# Fitting a minibinder to a Novosphingobium HPt domain

The target is an HPt domain-containing protein from Novosphingobium, possibly just one domain of it.

Target sequence: MSEQLSRLAAIRTRFLERLEAQRLVLERSSRLEGANSEVHDIVHKIAGMAGSLGFPDLSAAASAVDMLLVNDNTVNLPGTPQFNRLMKQIETDLATR

Starting minibinder: MKIEKAEKVAEILVEELKKLPPDSKEFGNILFQAVLLKAQLKEEGEFESIHKKFQEELAKILKEKDFEGFDEDYLEIVNLLIQ

Predicted complex (target, then binder):
């Protein structure tokens, strides 16, 4: 059984490596005019993947931003509690890896 | 974990996977729990019959779900449960 857990751990590690890079893109792109579609793509992927790797709070935080962008793709993300909660959750999960 | 609790948890996870759409975040949360439980049941020989039943039910359900367009890593997690 350690093989299945080792395979899960490998997927989790790749996810966290991507998440680290995605954090930087999210920080920069959320401040750029017209970049919310790029942010939305990243957030949607995090929301869909995080729960299957044991990050349910990250999945929930990403889902809240995903829904916000579905409702209004022109929203000023840095001014929203949903985006700030997502960025804080990303920081927390990267710090406790 | 007691045998009765392990069997009940396994049944709950199977039922949740049956009813949830694959693209819901709840489905992903249940997949994760299922991987952990399956690993635990396999490591502890006293759970061999529960592990076999859980494995068979997981494989049956997951092979019937539509995962077209899903991330390759997500599909790999699904495959951990089918094998």
């Amino acid at each position: 059984m350690s093989e299945q857990l080792s395979r899960l751990a490998a997927i989790r590690t790749r996810f966290l490596e991507r998440l680290e890079a995605q954090r930087l893109v999210l920080e920069r792109s959320s401040r750029l005019e017209g970049a919310n579609s790029e942010v939305h793509d990243i957030v949607h992927k995090i929301a869909g993947m995080a729960g299957s790797l044991g990050f349910p709070d990250l999945s929930a935080a990403a889902s809240a931003v995903d829904m916000l962008l579905v409702n209004d793709n022109t929203v000023n993300l840095p001014g929203t509690p949903q985006f700030n909660r997502l960025m804080k959750q990303i920081e927390t999960d990267l710090a406790t890896r | 974990m007691k045998i009765e609790k392990a069997e009940k948890v396994a049944e709950i996870l199977v039922e949740e996977l049956k009813k949830l759409p694959p693209d819901s975040k709840e489905f992903g949360n249940i997949l994760f729990q299922a991987v952990l439980l399956k690993a635990q049941l396999k490591e502890e020989g006293e759970f061999e019959s529960i592990h076999k039943k859980f494995q068979e039910e997981l494989a049956k359900i997951l092979k019937e779900k539509d995962f077209e367009g899903f991330d390759e890593d997500y599909l790999e997690i699904v495959n951990l449960l089918i094998q």

The site is mostly helical. Target Leu5, Leu8, Ile11, Met49 and Leu53 provide nonpolar surface, alongside Ser52, Gly54 and the positively charged Arg7, Arg14 and Arg18. The binder meets it with its second and fourth helices.

All structures and binding effects here come from computation, not experiment. Each trial alters the current lead, initially the starting minibinder, and is compared with it.

## Trial 1: Lys38Phe/Asp73Glu/Leu80Phe

What do two phenylalanines and a longer acid do?

Prediction: Affinity is expected to fall sharply, and no reliable pose emerges. In the lead, binder Asp73 forms salt bridges with target Arg14 and Arg18, Leu80 rests against target Gln4, Arg7 and Leu8, and Lys38 grazes target Gln4. Larger side chains may crowd these sites, but their effects cannot be separated.

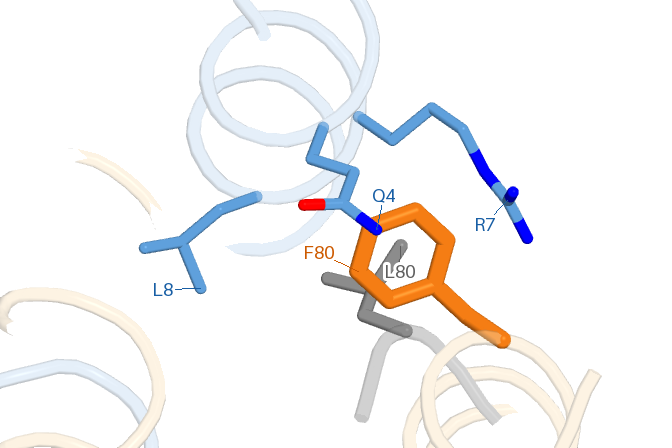
Leu80Phe, laid onto the lead's pose near target Gln4, Arg7 and Leu8, with the old side chain gray, the new orange and target residues blue. In every panel, a dashed line is a polar contact in that particular model; some don't hold up in repeat predictions, and the text doesn't count them.

## Trial 2: Tyr74Phe/Gln83Asp

Does removing a hydroxyl and adding a charge matter?

Prediction: Modelled affinity stays about level, so the lead stands. Binder Phe74 covers target Met49 and Ser52 as tyrosine did, suggesting the hydroxyl is dispensable. At the binder's tail, Asp83 loses glutamine's hydrogen bond to target Arg7 and only brushes target Gln4.

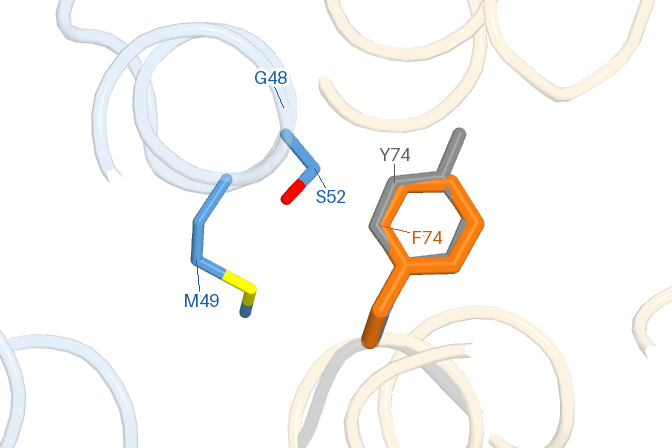
Tyr74Phe beside target Gly48, Met49 and Ser52.

## Trial 3: Phe32Leu/Ala39Val/Glu76Asp

How do three conservative changes fare?

Prediction: They are expected to hurt badly, leaving the pose uncertain. Binder Phe32, on helix 2, spans target Leu8, Ser52, Leu53 and Gly54, which leucine may cover poorly. Aspartate might fall short of Glu76's salt-bridge partners, target Arg7 and Arg14, while valine adds bulk where Ala39 meets target Leu5.

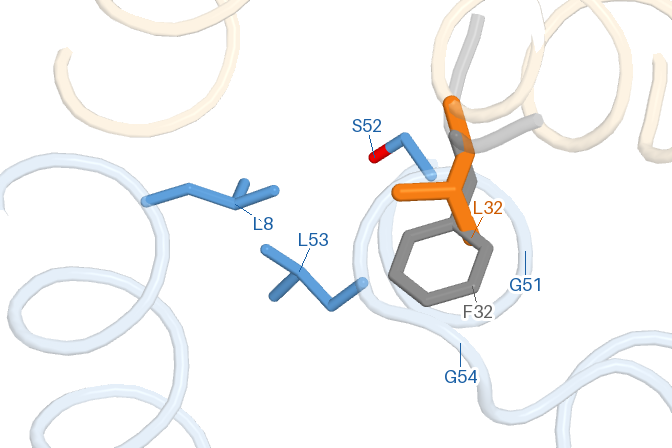
Phe32Leu beside target Leu8, Ser52, Leu53 and Gly54.

## Trial 4: Glu43Lys/Tyr74Met/Glu76Pro

What follows from introducing lysine, methionine and proline?

Prediction: The modelled interaction gets much weaker, with no dependable pose. Proline removes binder Glu76's charge and probably distorts helix 4. Methionine replaces the ring lying on target Met49 and Ser52. Binder Glu43, which only skims target Ser2, seems less likely to matter.

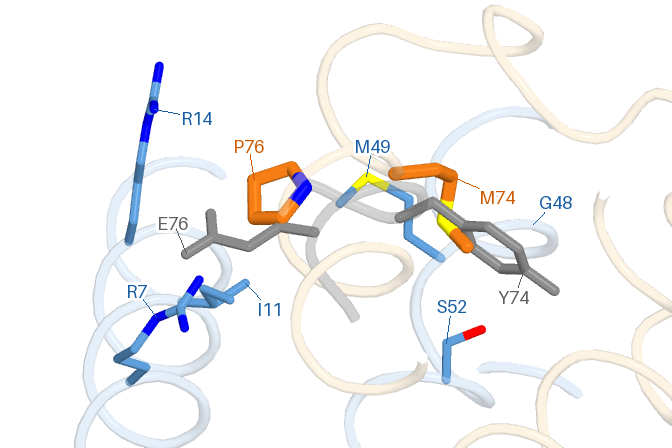
Glu76Pro and Tyr74Met near target Arg7, Ile11, Arg14, Met49 and Ser52.

## Trial 5: Phe32Leu/Leu80Phe

Can leucine and phenylalanine trade places?

Prediction: The swap is expected to reduce affinity greatly, and docking becomes uncertain. Both original binder residues touch target Leu8, from different helices. Composition is unchanged, so the placement of each shape appears important, though either change could be responsible.

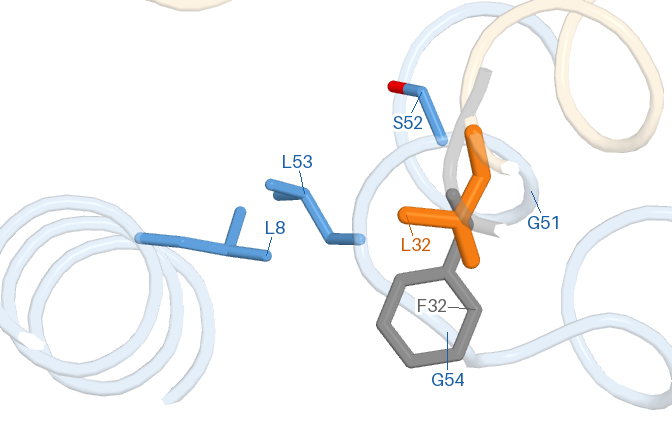
Phe32Leu near target Leu8 and Gly51 through Gly54.

## Trial 6: Phe32Leu/Leu36Ala

What if two helix 2 side chains shrink?

Prediction: Computed affinity drops steeply, without a trustworthy pose. Binder Leu36 has only marginal contact with target Leu5 and Leu8, although it could support the binder's fold. Suspicion grows around losing the Phe32 ring, common to three such results.

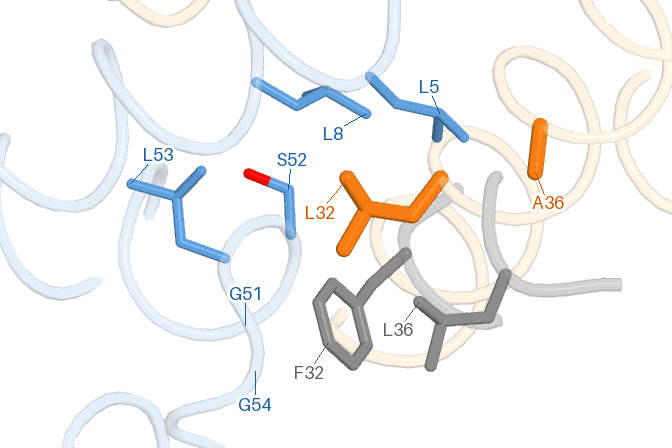
Phe32Leu and Leu36Ala near target Leu5, Leu8 and Leu53.

## Trial 7: Glu43Arg/Glu76Lys

How does reversing two charges play out?

Prediction: It is expected to hurt severely, and no convincing pose is found. Binder Glu43 is peripheral, but Glu76 pairs with target Arg7 and Arg14 and lies against target Ile11. Lysine there would plausibly turn attraction into repulsion.

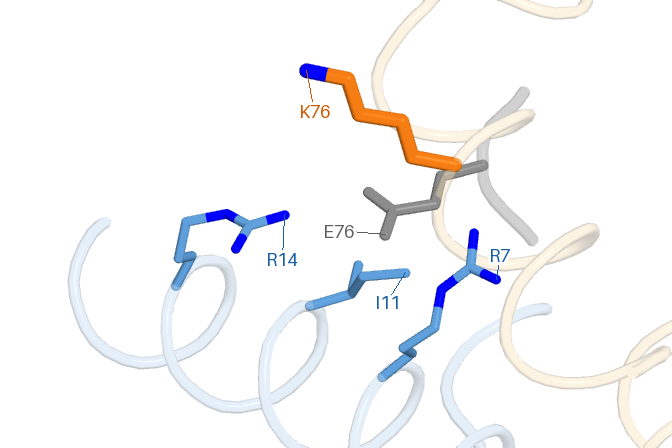
Glu76Lys, laid onto the lead's pose near target Arg7, Ile11 and Arg14.

## Trial 8: Phe32Asn/Asp73Asn

What is the effect of two asparagines?

Prediction: Predicted affinity falls a long way, and the binder's placement is unresolved. Binder Asn32 offers a small amide where a ring covered target Leu8 and Leu53. Asn73 resembles aspartate in shape but cannot form salt bridges with target Arg14 and Arg18. Either loss could suffice.

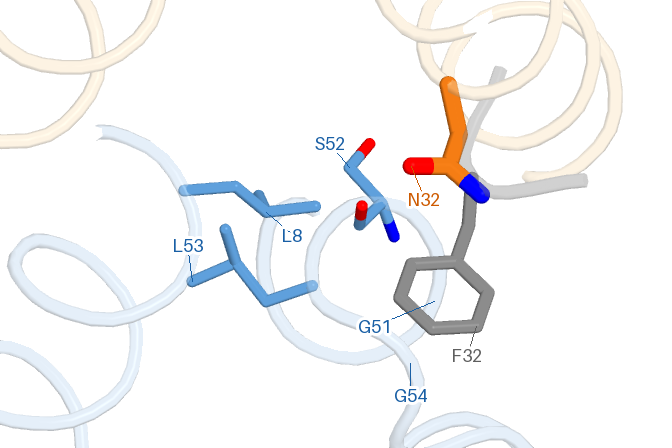
Phe32Asn beside target Leu8, Ser52, Leu53 and Gly54.

## Trial 9: Lys38Arg/Glu43Ser/Glu76Lys

How does this more positively charged binder compare?

Prediction: Its modelled interaction is far weaker. None of the new residues holds a consistent target contact. Binder Glu76's salt bridges disappear, as does Gln83's hydrogen bond to target Arg7. The other two positions had only glancing contacts, so charge reversal at 76 is again the likeliest cause.

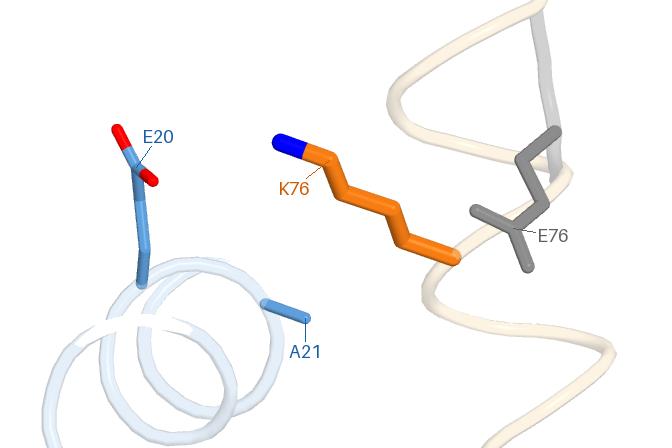
Glu76Lys near target Glu20 and Ala21, with the old binder laid onto the new pose.

## Trial 10: Phe32Tyr/Tyr74Ser

What happens when one ring gains a hydroxyl and another gives way to serine?

Prediction: The pair is expected to reduce affinity substantially. Binder Tyr32 keeps phenylalanine's partners, but Ser74 hardly reaches target Met49 and Ser52. Binder Ile77 slips off target Ile11 and Ser52, and Leu80 off target Leu8, despite a new contact between binder Asp71 and target Met49. The ring at 74 may help seat helix 4.

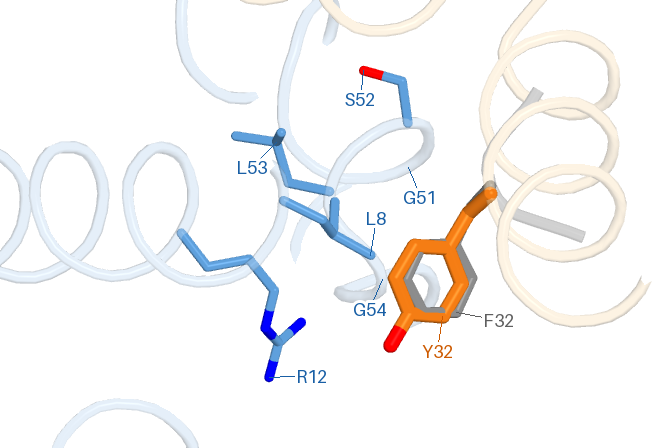
Phe32Tyr near target Leu8, Arg12, Ser52 and Leu53.

## Trial 11: Phe32Tyr/Leu80Ile

And if Tyr32 comes with a differently branched residue at 80?

Prediction: Predicted affinity rises, and this becomes the current lead. Binder Tyr32 retains the ring's contacts. Ile80 still meets target Gln4, Arg7 and Leu8, without Leu80's backbone hydrogen bond to Gln4. Binder Val35 now reaches target Leu8, while Glu76 loses its bridge to target Arg14. A better nonpolar fit may outweigh those losses, though neither change is isolated.

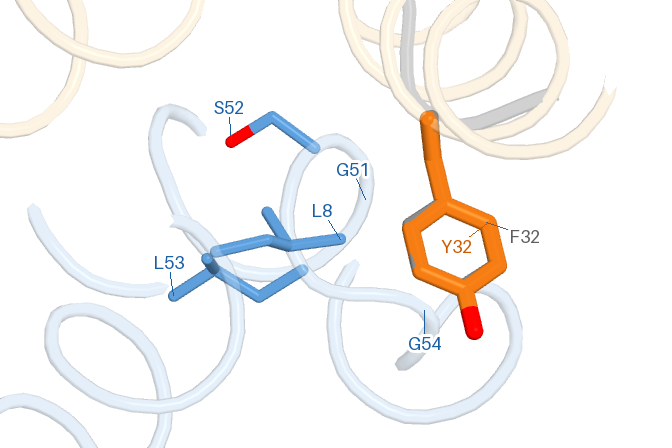
Phe32Tyr beside target Leu8, Ser52, Leu53 and Gly54.

## Trial 12: Lys25Tyr/Tyr32Val/Asp71Leu

Where do three more hydrophobic side chains take the design?

Prediction: They are expected to hurt considerably, with no reliable pose. Binder Lys25 only grazes target Ser59 and Ser63, and loop residue Asp71 grazes target Met49. Valine removes the ring at 32, the most plausible cause given the results with leucine and asparagine.

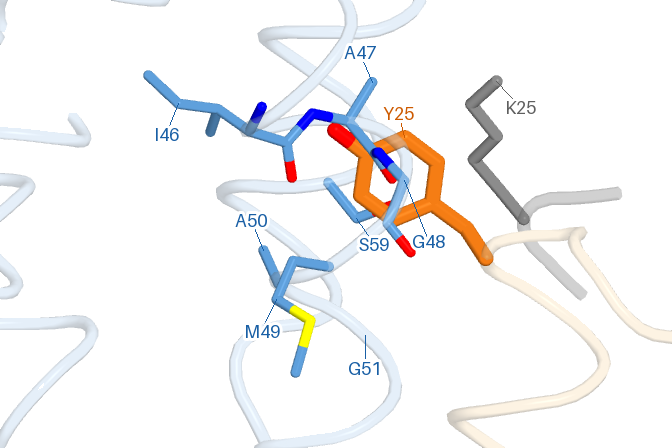
Lys25Tyr, laid onto the lead's pose near target Ile46 through Gly51 and Ser59.

## Trial 13: Tyr74Phe/Ile77Val/Gln83Asp

What does trial 2's pair do alongside a valine?

Prediction: The combination is expected to enhance affinity and becomes the current lead. Binder Phe74 stays on target Met49 and Ser52. Val77 keeps target Ile11 and Ser52 but gives up Leu8 and Leu53. Binder Asp83 now forms a salt bridge with target Arg7, and Glu76 switches from that arginine to Arg14, so all three site arginines have acidic partners. The smaller valine may permit this arrangement, but trial 2 used a different lead, so credit remains uncertain.

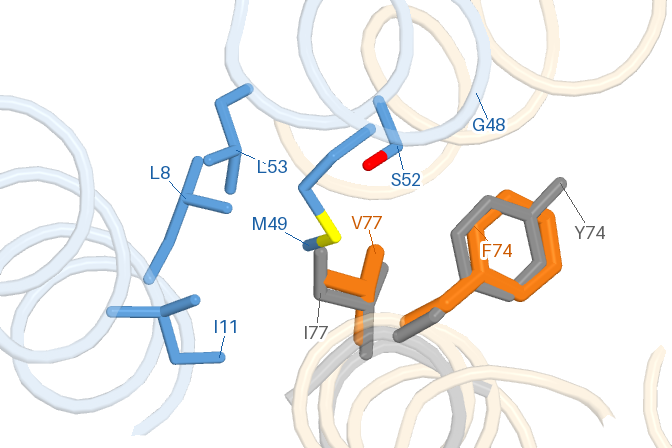
Ile77Val and Tyr74Phe near target Leu8, Ile11, Met49, Ser52 and Leu53.

## Trial 14: Asp73Trp/Asn79Tyr/Asp83Tyr

How do three additional aromatic residues fare?

Prediction: Modelled affinity plunges, and the pose becomes uncertain. Replacing binder Asp73 and Asp83 removes partners for target Arg14, Arg18 and Arg7. Tryptophan may also crowd target Ile11 and Met49. Binder Asn79 had only a faint contact with target Arg7.

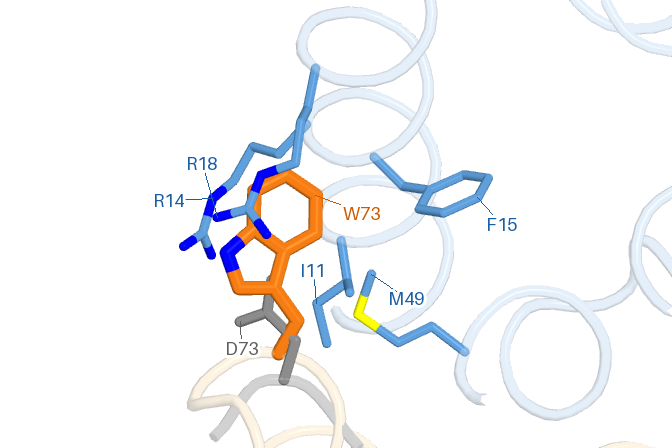
Asp73Trp near target Ile11, Arg14, Phe15, Arg18 and Met49.

## Trial 15: Tyr32Phe/Lys42Ala

What comes of restoring phenylalanine and trimming a lysine?

Prediction: Little difference in affinity is expected, and the lead is kept. Binder Phe32 contacts the same residues as tyrosine. Position 42 skims target Gln4 either way, and binder Lys38 now rests against that glutamine. The hydroxyl at 32 appears optional, hinting that Ile80 mattered more in trial 11.

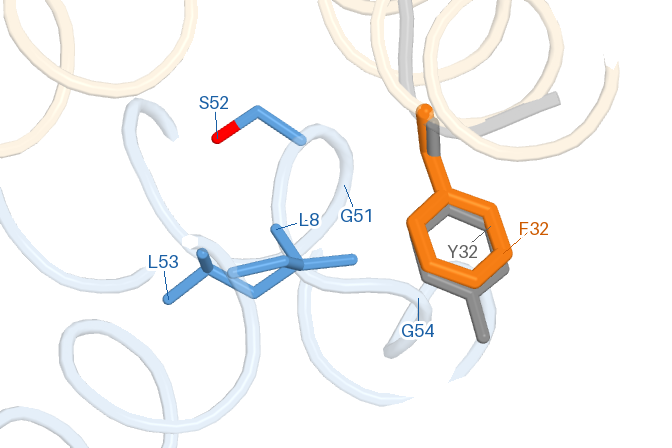
Tyr32Phe beside target Leu8, Ser52, Leu53 and Gly54.

## Trial 16: Asn29Ile/Glu44Asp

Do an isoleucine and a shorter acid shift the balance?

Prediction: The modelled interaction is about as strong as before, so neither change is kept. Binder Ile29 turns a glancing contact with target Pro56 into nonpolar packing, but Val77 loses target Ser52, perhaps offsetting it. Binder loop position 44 has no lasting target contact with either acid.

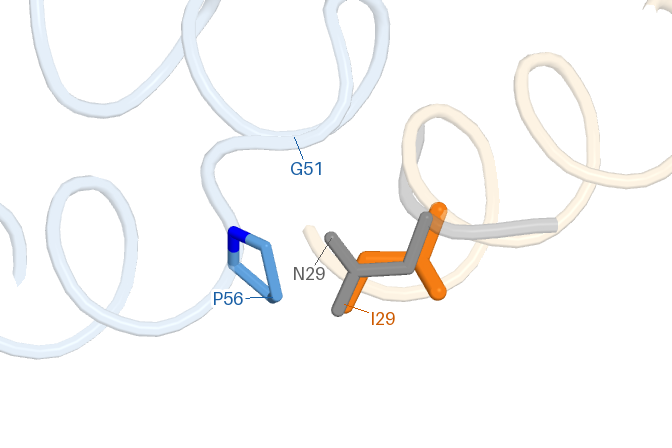
Asn29Ile beside target Gly51 and Pro56.

## What this target wants

The best design comes from trial 13 and carries Phe32Tyr/Tyr74Phe/Ile77Val/Leu80Ile/Gln83Asp. Its interface is modelled with confidence, and its predicted affinity exceeds the starting design's.

Final sequence: MKIEKAEKVAEILVEELKKLPPDSKEFGNILYQAVLLKAQLKEEGEFESIHKKFQEELAKILKEKDFEGFDEDFLEVVNILID

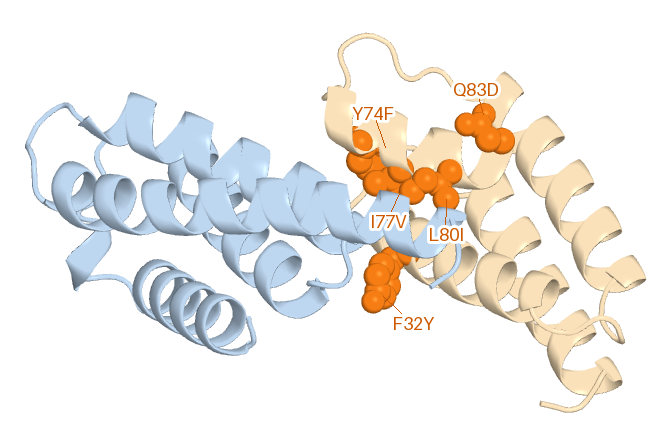
The final complex, with the target pale blue, the binder pale orange and side chains that differ from the start as orange spheres.

The predictions favor two aromatic anchors on the binder, each phenylalanine or tyrosine: position 32 over target Leu8 and Ser52 through Gly54, and position 74 over target Met49 and Ser52. Compact nonpolar residues complete the fit, with binder Val35 and Ile80 on target Leu8, Ala39 on target Leu5, and Val77 on target Ile11.

They also favor acids facing the target's arginines: binder Asp73 for Arg14 and Arg18, Glu76 for Arg14, and Asp83 for Arg7. Binder positions 29, 42 and 44 appear more forgiving.

Avoid losing either ring, replacing Asp73 or Glu76 even with the other acid, or putting phenylalanine at 80. Each accompanies a large predicted loss, though always alongside other changes, so these cautions remain inferences.